# Swapping side chains on a minibinder against a HAD hydrolase

The starting design was an 83-residue minibinder that laid its fourth strand alongside a strand of the target, a HAD hydrolase family protein from Acidobacteriota. All structures and binding effects here were computed, not measured.

Target sequence: MEIQDGLIETAANIKLLALDCDGVLTDGRLYLGRNGEELKVFHVHDGYGIVKWKNAGLLSAVITARESPMVSSRAEELGIDHVVQNAKDKASELLNICRVEGIDASECAYVGDDNADLAAFEVAGLPIAVANAVPEVLAAASLVTSKSGGAGAVREVVEALLASRN

Starting binder: SIEFEVDGYKVEVDLEVEEPPDPDDNFVLFDVTIRIYDEDDELVDELDFEAMINLGPKSALDDESVENVLKRAFETIVRHHLN

The two are predicted to dock like this:
Amino acid sequence: MEIQDGLIETAANIKLLALDCDGVLTDGRLYLGRNGEELKVFHVHDGYGIVKWKNAGLLSAVITARESPMVSSRAEELGIDHVVQNAKDKASELLNICRVEGIDASECAYVGDDNADLAAFEVAGLPIAVANAVPEVLAAASLVTSKSGGAGAVREVVEALLASRN
Amino acid sequence: SIEFEVDGYKVEVDLEVEEPPDPDDNFVLFDVTIRIYDEDDELVDELDFEAMINLGPKSALDDESVENVLKRAFETIVRHHLN
């Protein structure tokens, strides 16, 4: 992901990386059975990316419209700072995280793939779409990854944002 | 390791169990490497990922082979990859 000159300062000031889960951390497939969710598949490069972001002293969040104990467990493993599930309004949830952390929404990157993410795109300083995002999300994003959700897109975002700070 | 065939491809799966943070959870986190070979035993693809897989209640693990549950999950993942 190449950050154009007009966005370099915004990218360099990002303090919070906010992520959807399904379609961003995963490829968007849901594996559901009689007894609930059966599996989720994550990419190892995205896991390393999130840890690298945390080790740089920066904040991360997951904001998802669904509820899954697998999301909580993954977030705990990676040290994700905020986990919001059953989000009915992703913009309000992002703004609430900003208030708790004492940061401005202009200091947030939000990575999304589907129409529920558009509300968060309107308030985030840096709305980012994954390559597999729906057309409306691709059109509304300031940046688009070359990799798809669940296939290294989050690692790609982390590397680009960290590179912009140097 | 787990082995199976999908659409004429030979598949080998290496798993490393990572300990879940809550032992009451019905799912287990695995580091997964899948190697896919063609009919001439040539490596045609390699997939590396982490999967959380619901194995069911720990009291029920003896009721169904854990290997069969894992094989079904990975067959599904590989079919999606090949299509």

Binder residues Glu50, Met52 and Asn54 made backbone hydrogen bonds to target Phe42, Lys40 and Glu38, respectively. Binder Phe27 and Met52 leaned against the target helix carrying Met70 and Ser73, while the binder's own helix covered target Arg29, Tyr31 and Val41. Each mutant was built on, and compared with, the best design so far: the incumbent.

## 1. L29F and M52V

This mutant was predicted to bind about as well as the start. On binder strand 3, Leu29 had only grazed target Glu77, whereas Phe29 rested against it and Ser73. Binder Val52 kept the backbone bond but lost methionine's reach to target Ser73 and Arg74. The swaps may have offset each other, and neither was kept.

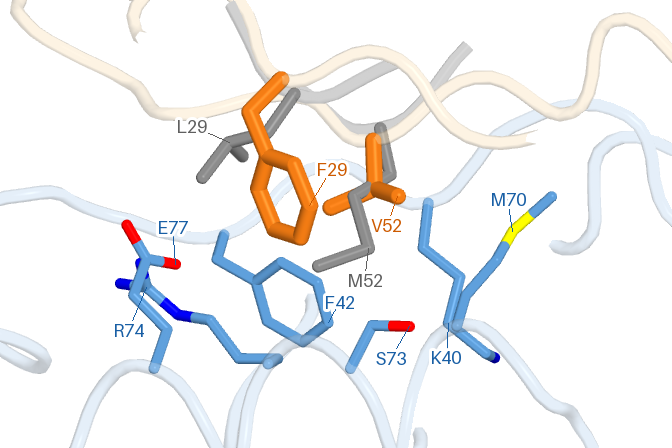
M52V and L29F near target Phe42, Met70, Ser73, Arg74 and Glu77, with old side chains gray, new ones orange and target residues blue. The close-ups each come from a single predicted structure, whose polar contacts are dashed; the text follows the consensus of the predictions, so the two can differ.

## 2. E18H and F27M

Set against the incumbent, this pair showed a predicted loss in affinity. Binder Glu18 had sat in a loop near target Glu77, and Phe27 had covered target Pro69, Met70 and Ser73. The mutant could not be placed reliably, so it offered no contacts to compare. Losing the ring was one possible cause.

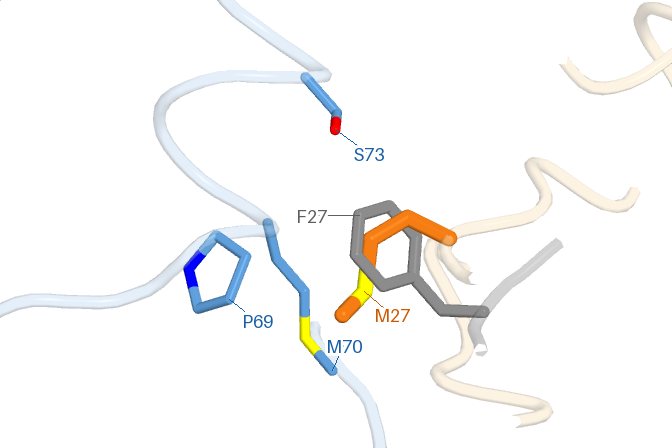
F27M with target Pro69, Met70 and Ser73.

## 3. E18K

In the E18K mutant, the modelled interaction was preserved. Lysine turned the like-charge pairing with target Glu77 into a salt bridge, but brought its positive charge close to target Arg74. Those effects plausibly cancelled, and the start remained the incumbent.

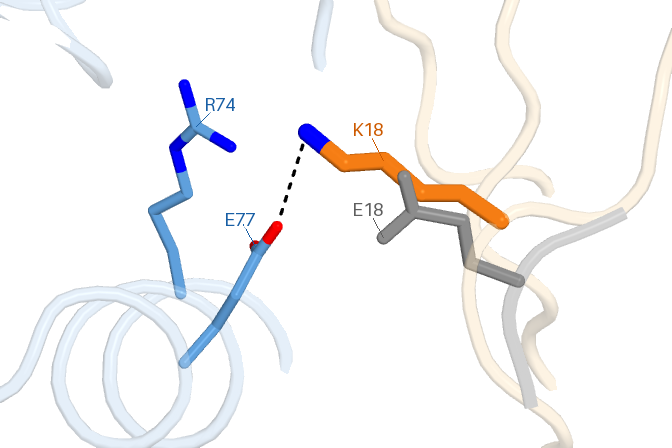
E18K with target Arg74 and Glu77.

## 4. N54P

N54P came out level in predicted affinity. Binder Asn54 had hydrogen-bonded to the backbone of target Glu37 and Glu38. Proline, which cannot donate a hydrogen bond, lost both links but still touched Glu38 and added target Met70. That nonpolar contact may have compensated, though the swap was not carried forward.

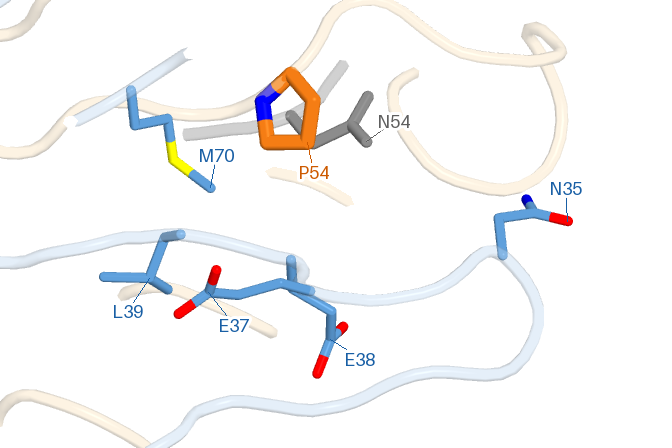
N54P with target Glu37, Glu38, Leu39 and Met70.

## 5. F27A and N54G

This mutant was predicted to bind worse. It removed both the ring lying against the target helix and the amide reaching target Glu37, and no dependable binding position emerged. Lost packing or glycine's flexibility could have been responsible, but the two swaps could not be separated.

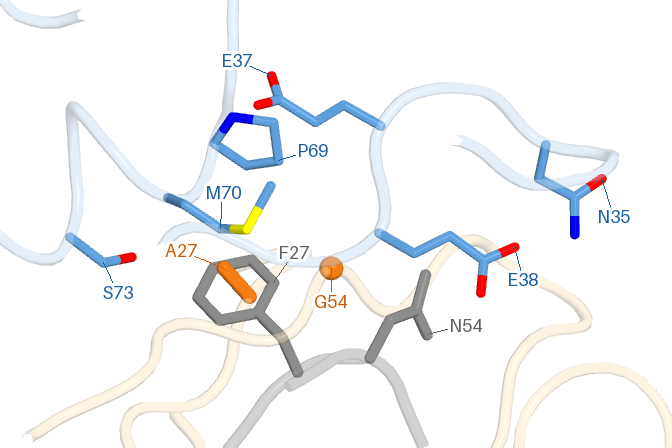
F27A and N54G with target Glu37, Glu38, Pro69, Met70 and Ser73.

## 6. F27M and E50Y

For this pair, the comparison gave a computed loss in affinity. Binder Glu50 had touched target Val44 and formed a salt bridge with Arg74, which neutral tyrosine cannot do. The new complex was too uncertain to read. F27M had now appeared in two losing mutants, a suggestive pattern, though it had company both times.

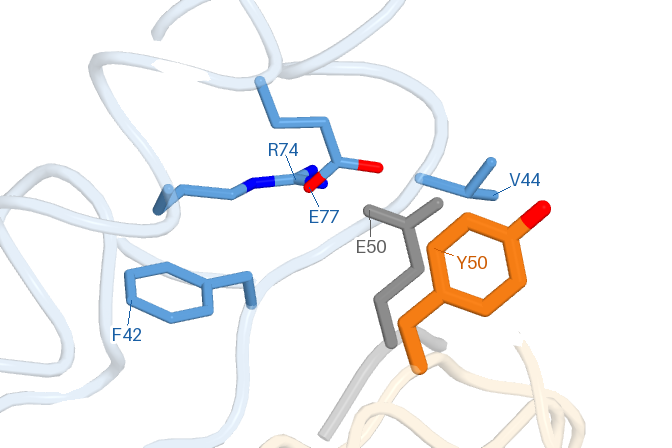
E50Y with target Phe42, Val44, Arg74 and Glu77.

## 7. F49V and I77F

With these swaps, the predicted interaction was strengthened. Both binder positions, one on strand 4 and one on the helix, touched target Val41 before and after. Moving the aromatic bulk from strand to helix may have improved the fit around that valine. Binder Ile53 also picked up target Leu39, and Asn54 gained a hydrogen bond to the backbone of target Asn35. This mutant became the incumbent.

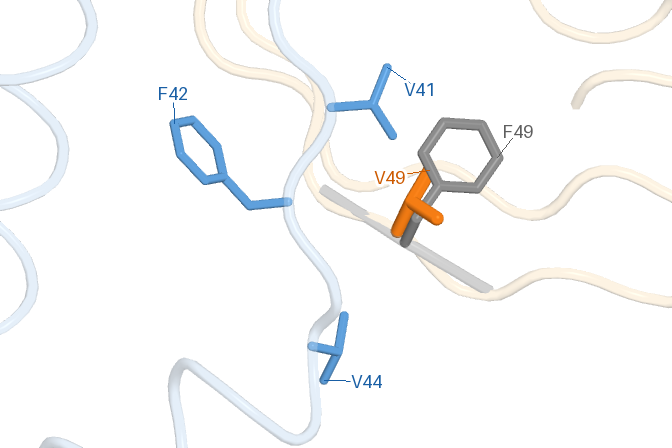
F49V with target Val41, Phe42 and Val44.

## 8. L29E

L29E brought a gain in predicted affinity and was kept. Where leucine had hardly reached the target, binder Glu29 formed a salt bridge with target Arg74. That attraction apparently outweighed the nearby negative charge of target Glu77, and it was something the earlier phenylalanine could not offer.

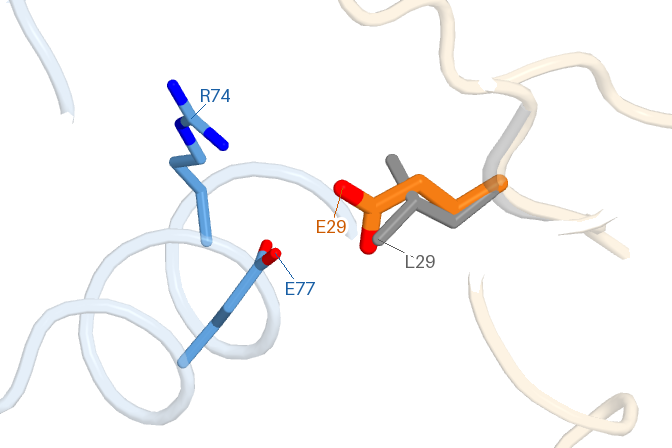
L29E with target Arg74 and Glu77.

## 9. E29S and I53T

This mutant was predicted to bind far worse. Binder Ser29 had no lasting target contact, so its bridge to Arg74 was gone, and Thr53 merely brushed target Leu39 where isoleucine had packed. New contacts elsewhere, including binder Leu55 against target Glu38, did not make up the difference. Given mutant 8, the missing bridge probably contributed.

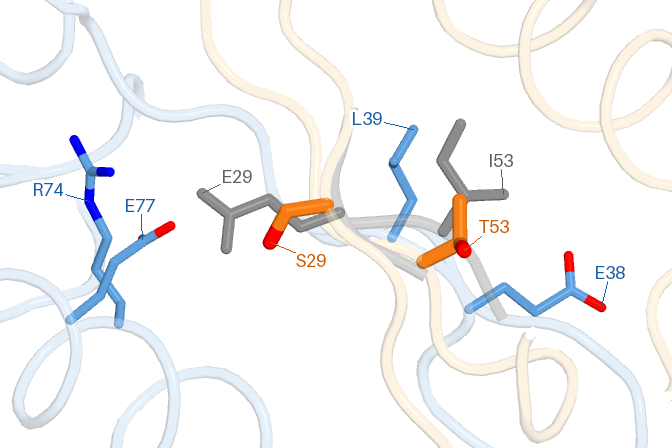
I53T and E29S with target Glu38, Leu39, Arg74 and Glu77.

## 10. F27I and E50Q

Compared with the incumbent, this pair showed a large predicted loss in affinity. Binder Ile27 retained target Pro69 and Met70 but fell short of Ser73. Gln50 kept the backbone pairing while trading the salt bridge with target Arg74 for a hydrogen bond. Either swap could have mattered, although replacing Phe27 had again coincided with a loss.

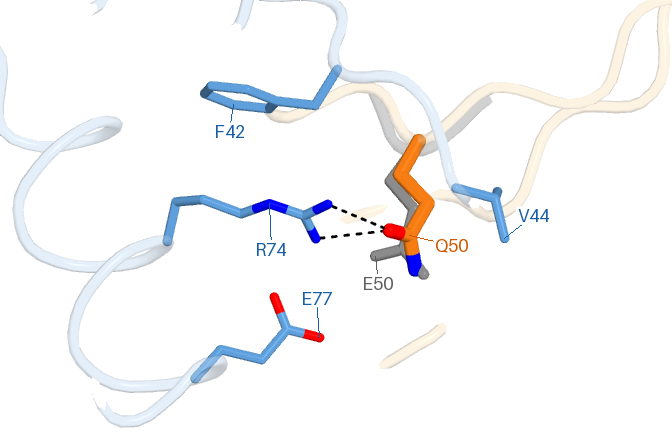
E50Q with target Phe42, Val44, Arg74 and Glu77.

## 11. R35S and E50N

Here the modelled interaction was strengthened, and both swaps were carried forward. Binder position 35 had no stable target contact either way. Asn50 kept the backbone bond to target Phe42 and still lay against Arg74, but gave up the salt bridge and the Val44 contact. It also removed a negative charge near target Glu77. With binder Glu29 already serving Arg74, a second acid may have been unnecessary, though R35S could have helped indirectly.

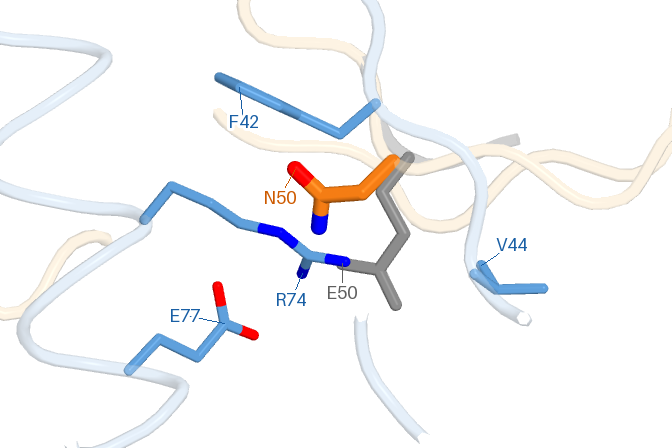
E50N with target Phe42, Val44, Arg74 and Glu77.

## 12. F27Y

F27Y led to a steep fall in predicted affinity. Tyrosine touched only target Pro69, losing Met70 and Ser73, and binder Asp48 stopped packing against target Val44. This swap isolated position 27. The added hydroxyl probably could not be accommodated, for reasons of size or polarity, without displacing the ring.

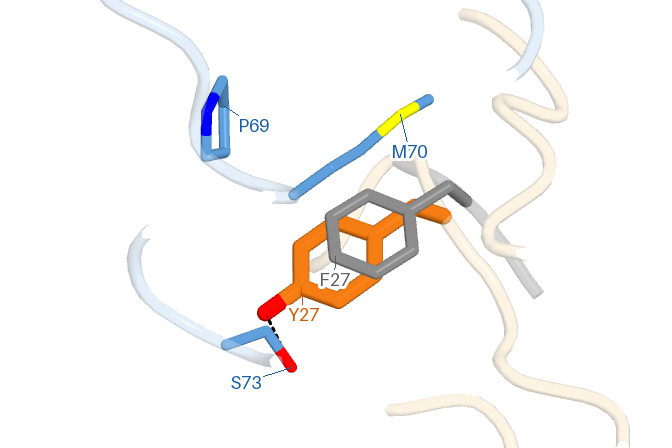
F27Y with target Pro69, Met70 and Ser73.

## 13. D48T

The D48T mutant was expected to bind about equally and was not kept. On binder strand 4, threonine preserved aspartate's backbone bond to target Val44 but not its packing there. Binder Asn50 gained packing against target Phe42 while Ile53 let go of target Leu39, apparently an even trade overall.

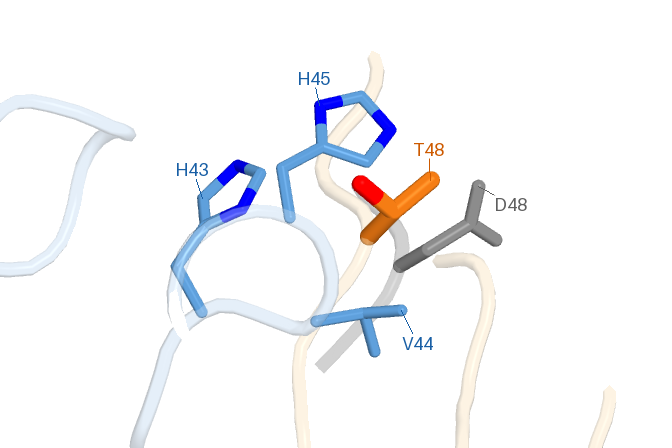
D48T with target His43, Val44 and His45.

## 14. K10D and D48Y

This pair registered a computed gain in affinity and became the incumbent. Binder position 10, on strand 2, made no persistent target contact before or after. Tyr48 kept just the backbone bond to target Val44, and the shifts elsewhere matched those of D48T, except that binder Ala73 now met target Leu39. The contacts did not clearly explain the gain or assign it to either swap.

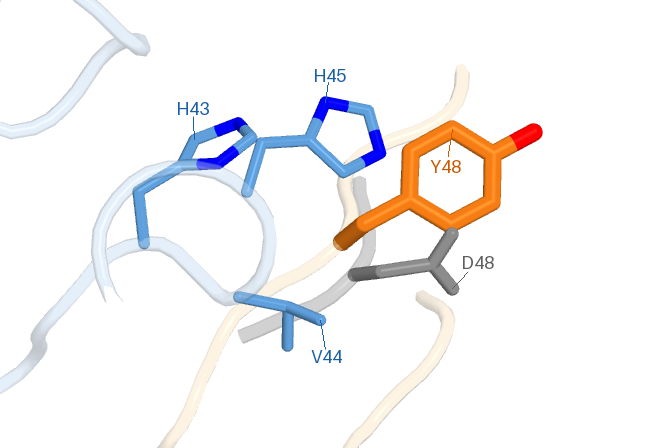
D48Y with target His43, Val44 and His45.

## 15. M52S and A73L

This mutant was predicted to bind worse. Binder Ser52 held its backbone bond and target Met70, but lost Phe42, Ser73 and Arg74. The larger Leu73 touched target Glu38 as well as Leu39. Meanwhile, binder Glu29 exchanged its Arg74 bridge for a hydrogen bond to target Ser73. Removing methionine may have left a gap, although leucine could also have shifted the fit.

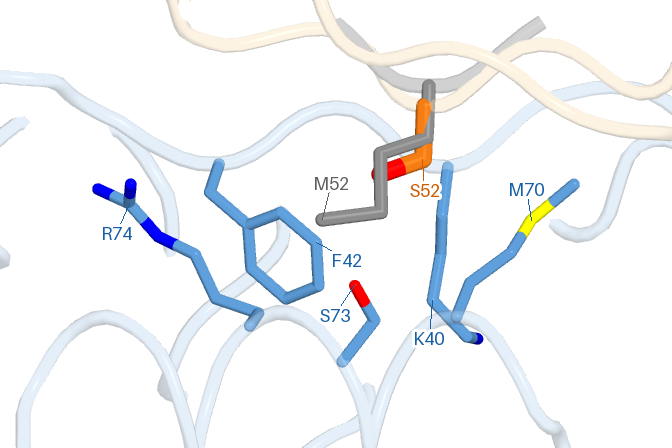
M52S with target Lys40, Phe42, Met70, Ser73 and Arg74.

## 16. N54D

N54D produced a large drop in predicted affinity. Aspartate kept the backbone pairing with target Glu38 but lost the hydrogen bond to the Glu37 backbone. Since proline had shed that bond harmlessly in an earlier design, the likelier problem was placing a negative charge beside two target glutamates.

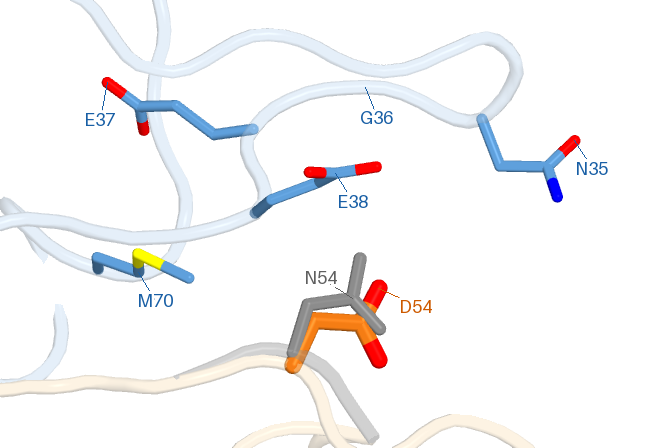
N54D with target Asn35, Gly36, Glu37 and Glu38.

## The best design and what the target wants

Mutant 14 was the best overall, carrying K10D, L29E, R35S, D48Y, F49V, E50N and I77F. It was predicted to bind far better than the start, with a confidently modelled interface.

Final binder: SIEFEVDGYDVEVDLEVEEPPDPDDNFVEFDVTISIYDEDDELVDELYVNAMINLGPKSALDDESVENVLKRAFETFVRHHLN

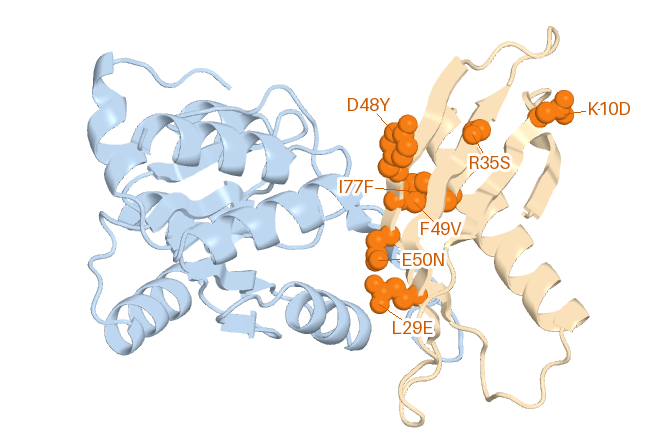
The final complex, with the target pale blue, the binder pale orange and side chains that differ from the start as orange spheres.

The predictions favored a strand-pairing binder, with positions 48, 50, 52 and 54 bonded through the backbone to target Val44, Phe42, Lys40 and Glu38. Against the target helix, they favored phenylalanine at binder position 27, glutamate at 29 to meet Arg74, and a hydrophobic residue such as methionine at 52. Neutral asparagine suited position 54, beside the target's acidic loop.

Other preferences emerged only from paired swaps: binder Val49 with Phe77 around target Val41, Asn50 with Ser35, and Tyr48 with Asp10.

The predictions argued most directly against tyrosine at binder position 27 and aspartate at 54. With less certainty, they also disfavored other replacements for Phe27 and small polar side chains at 29, 52 and 53.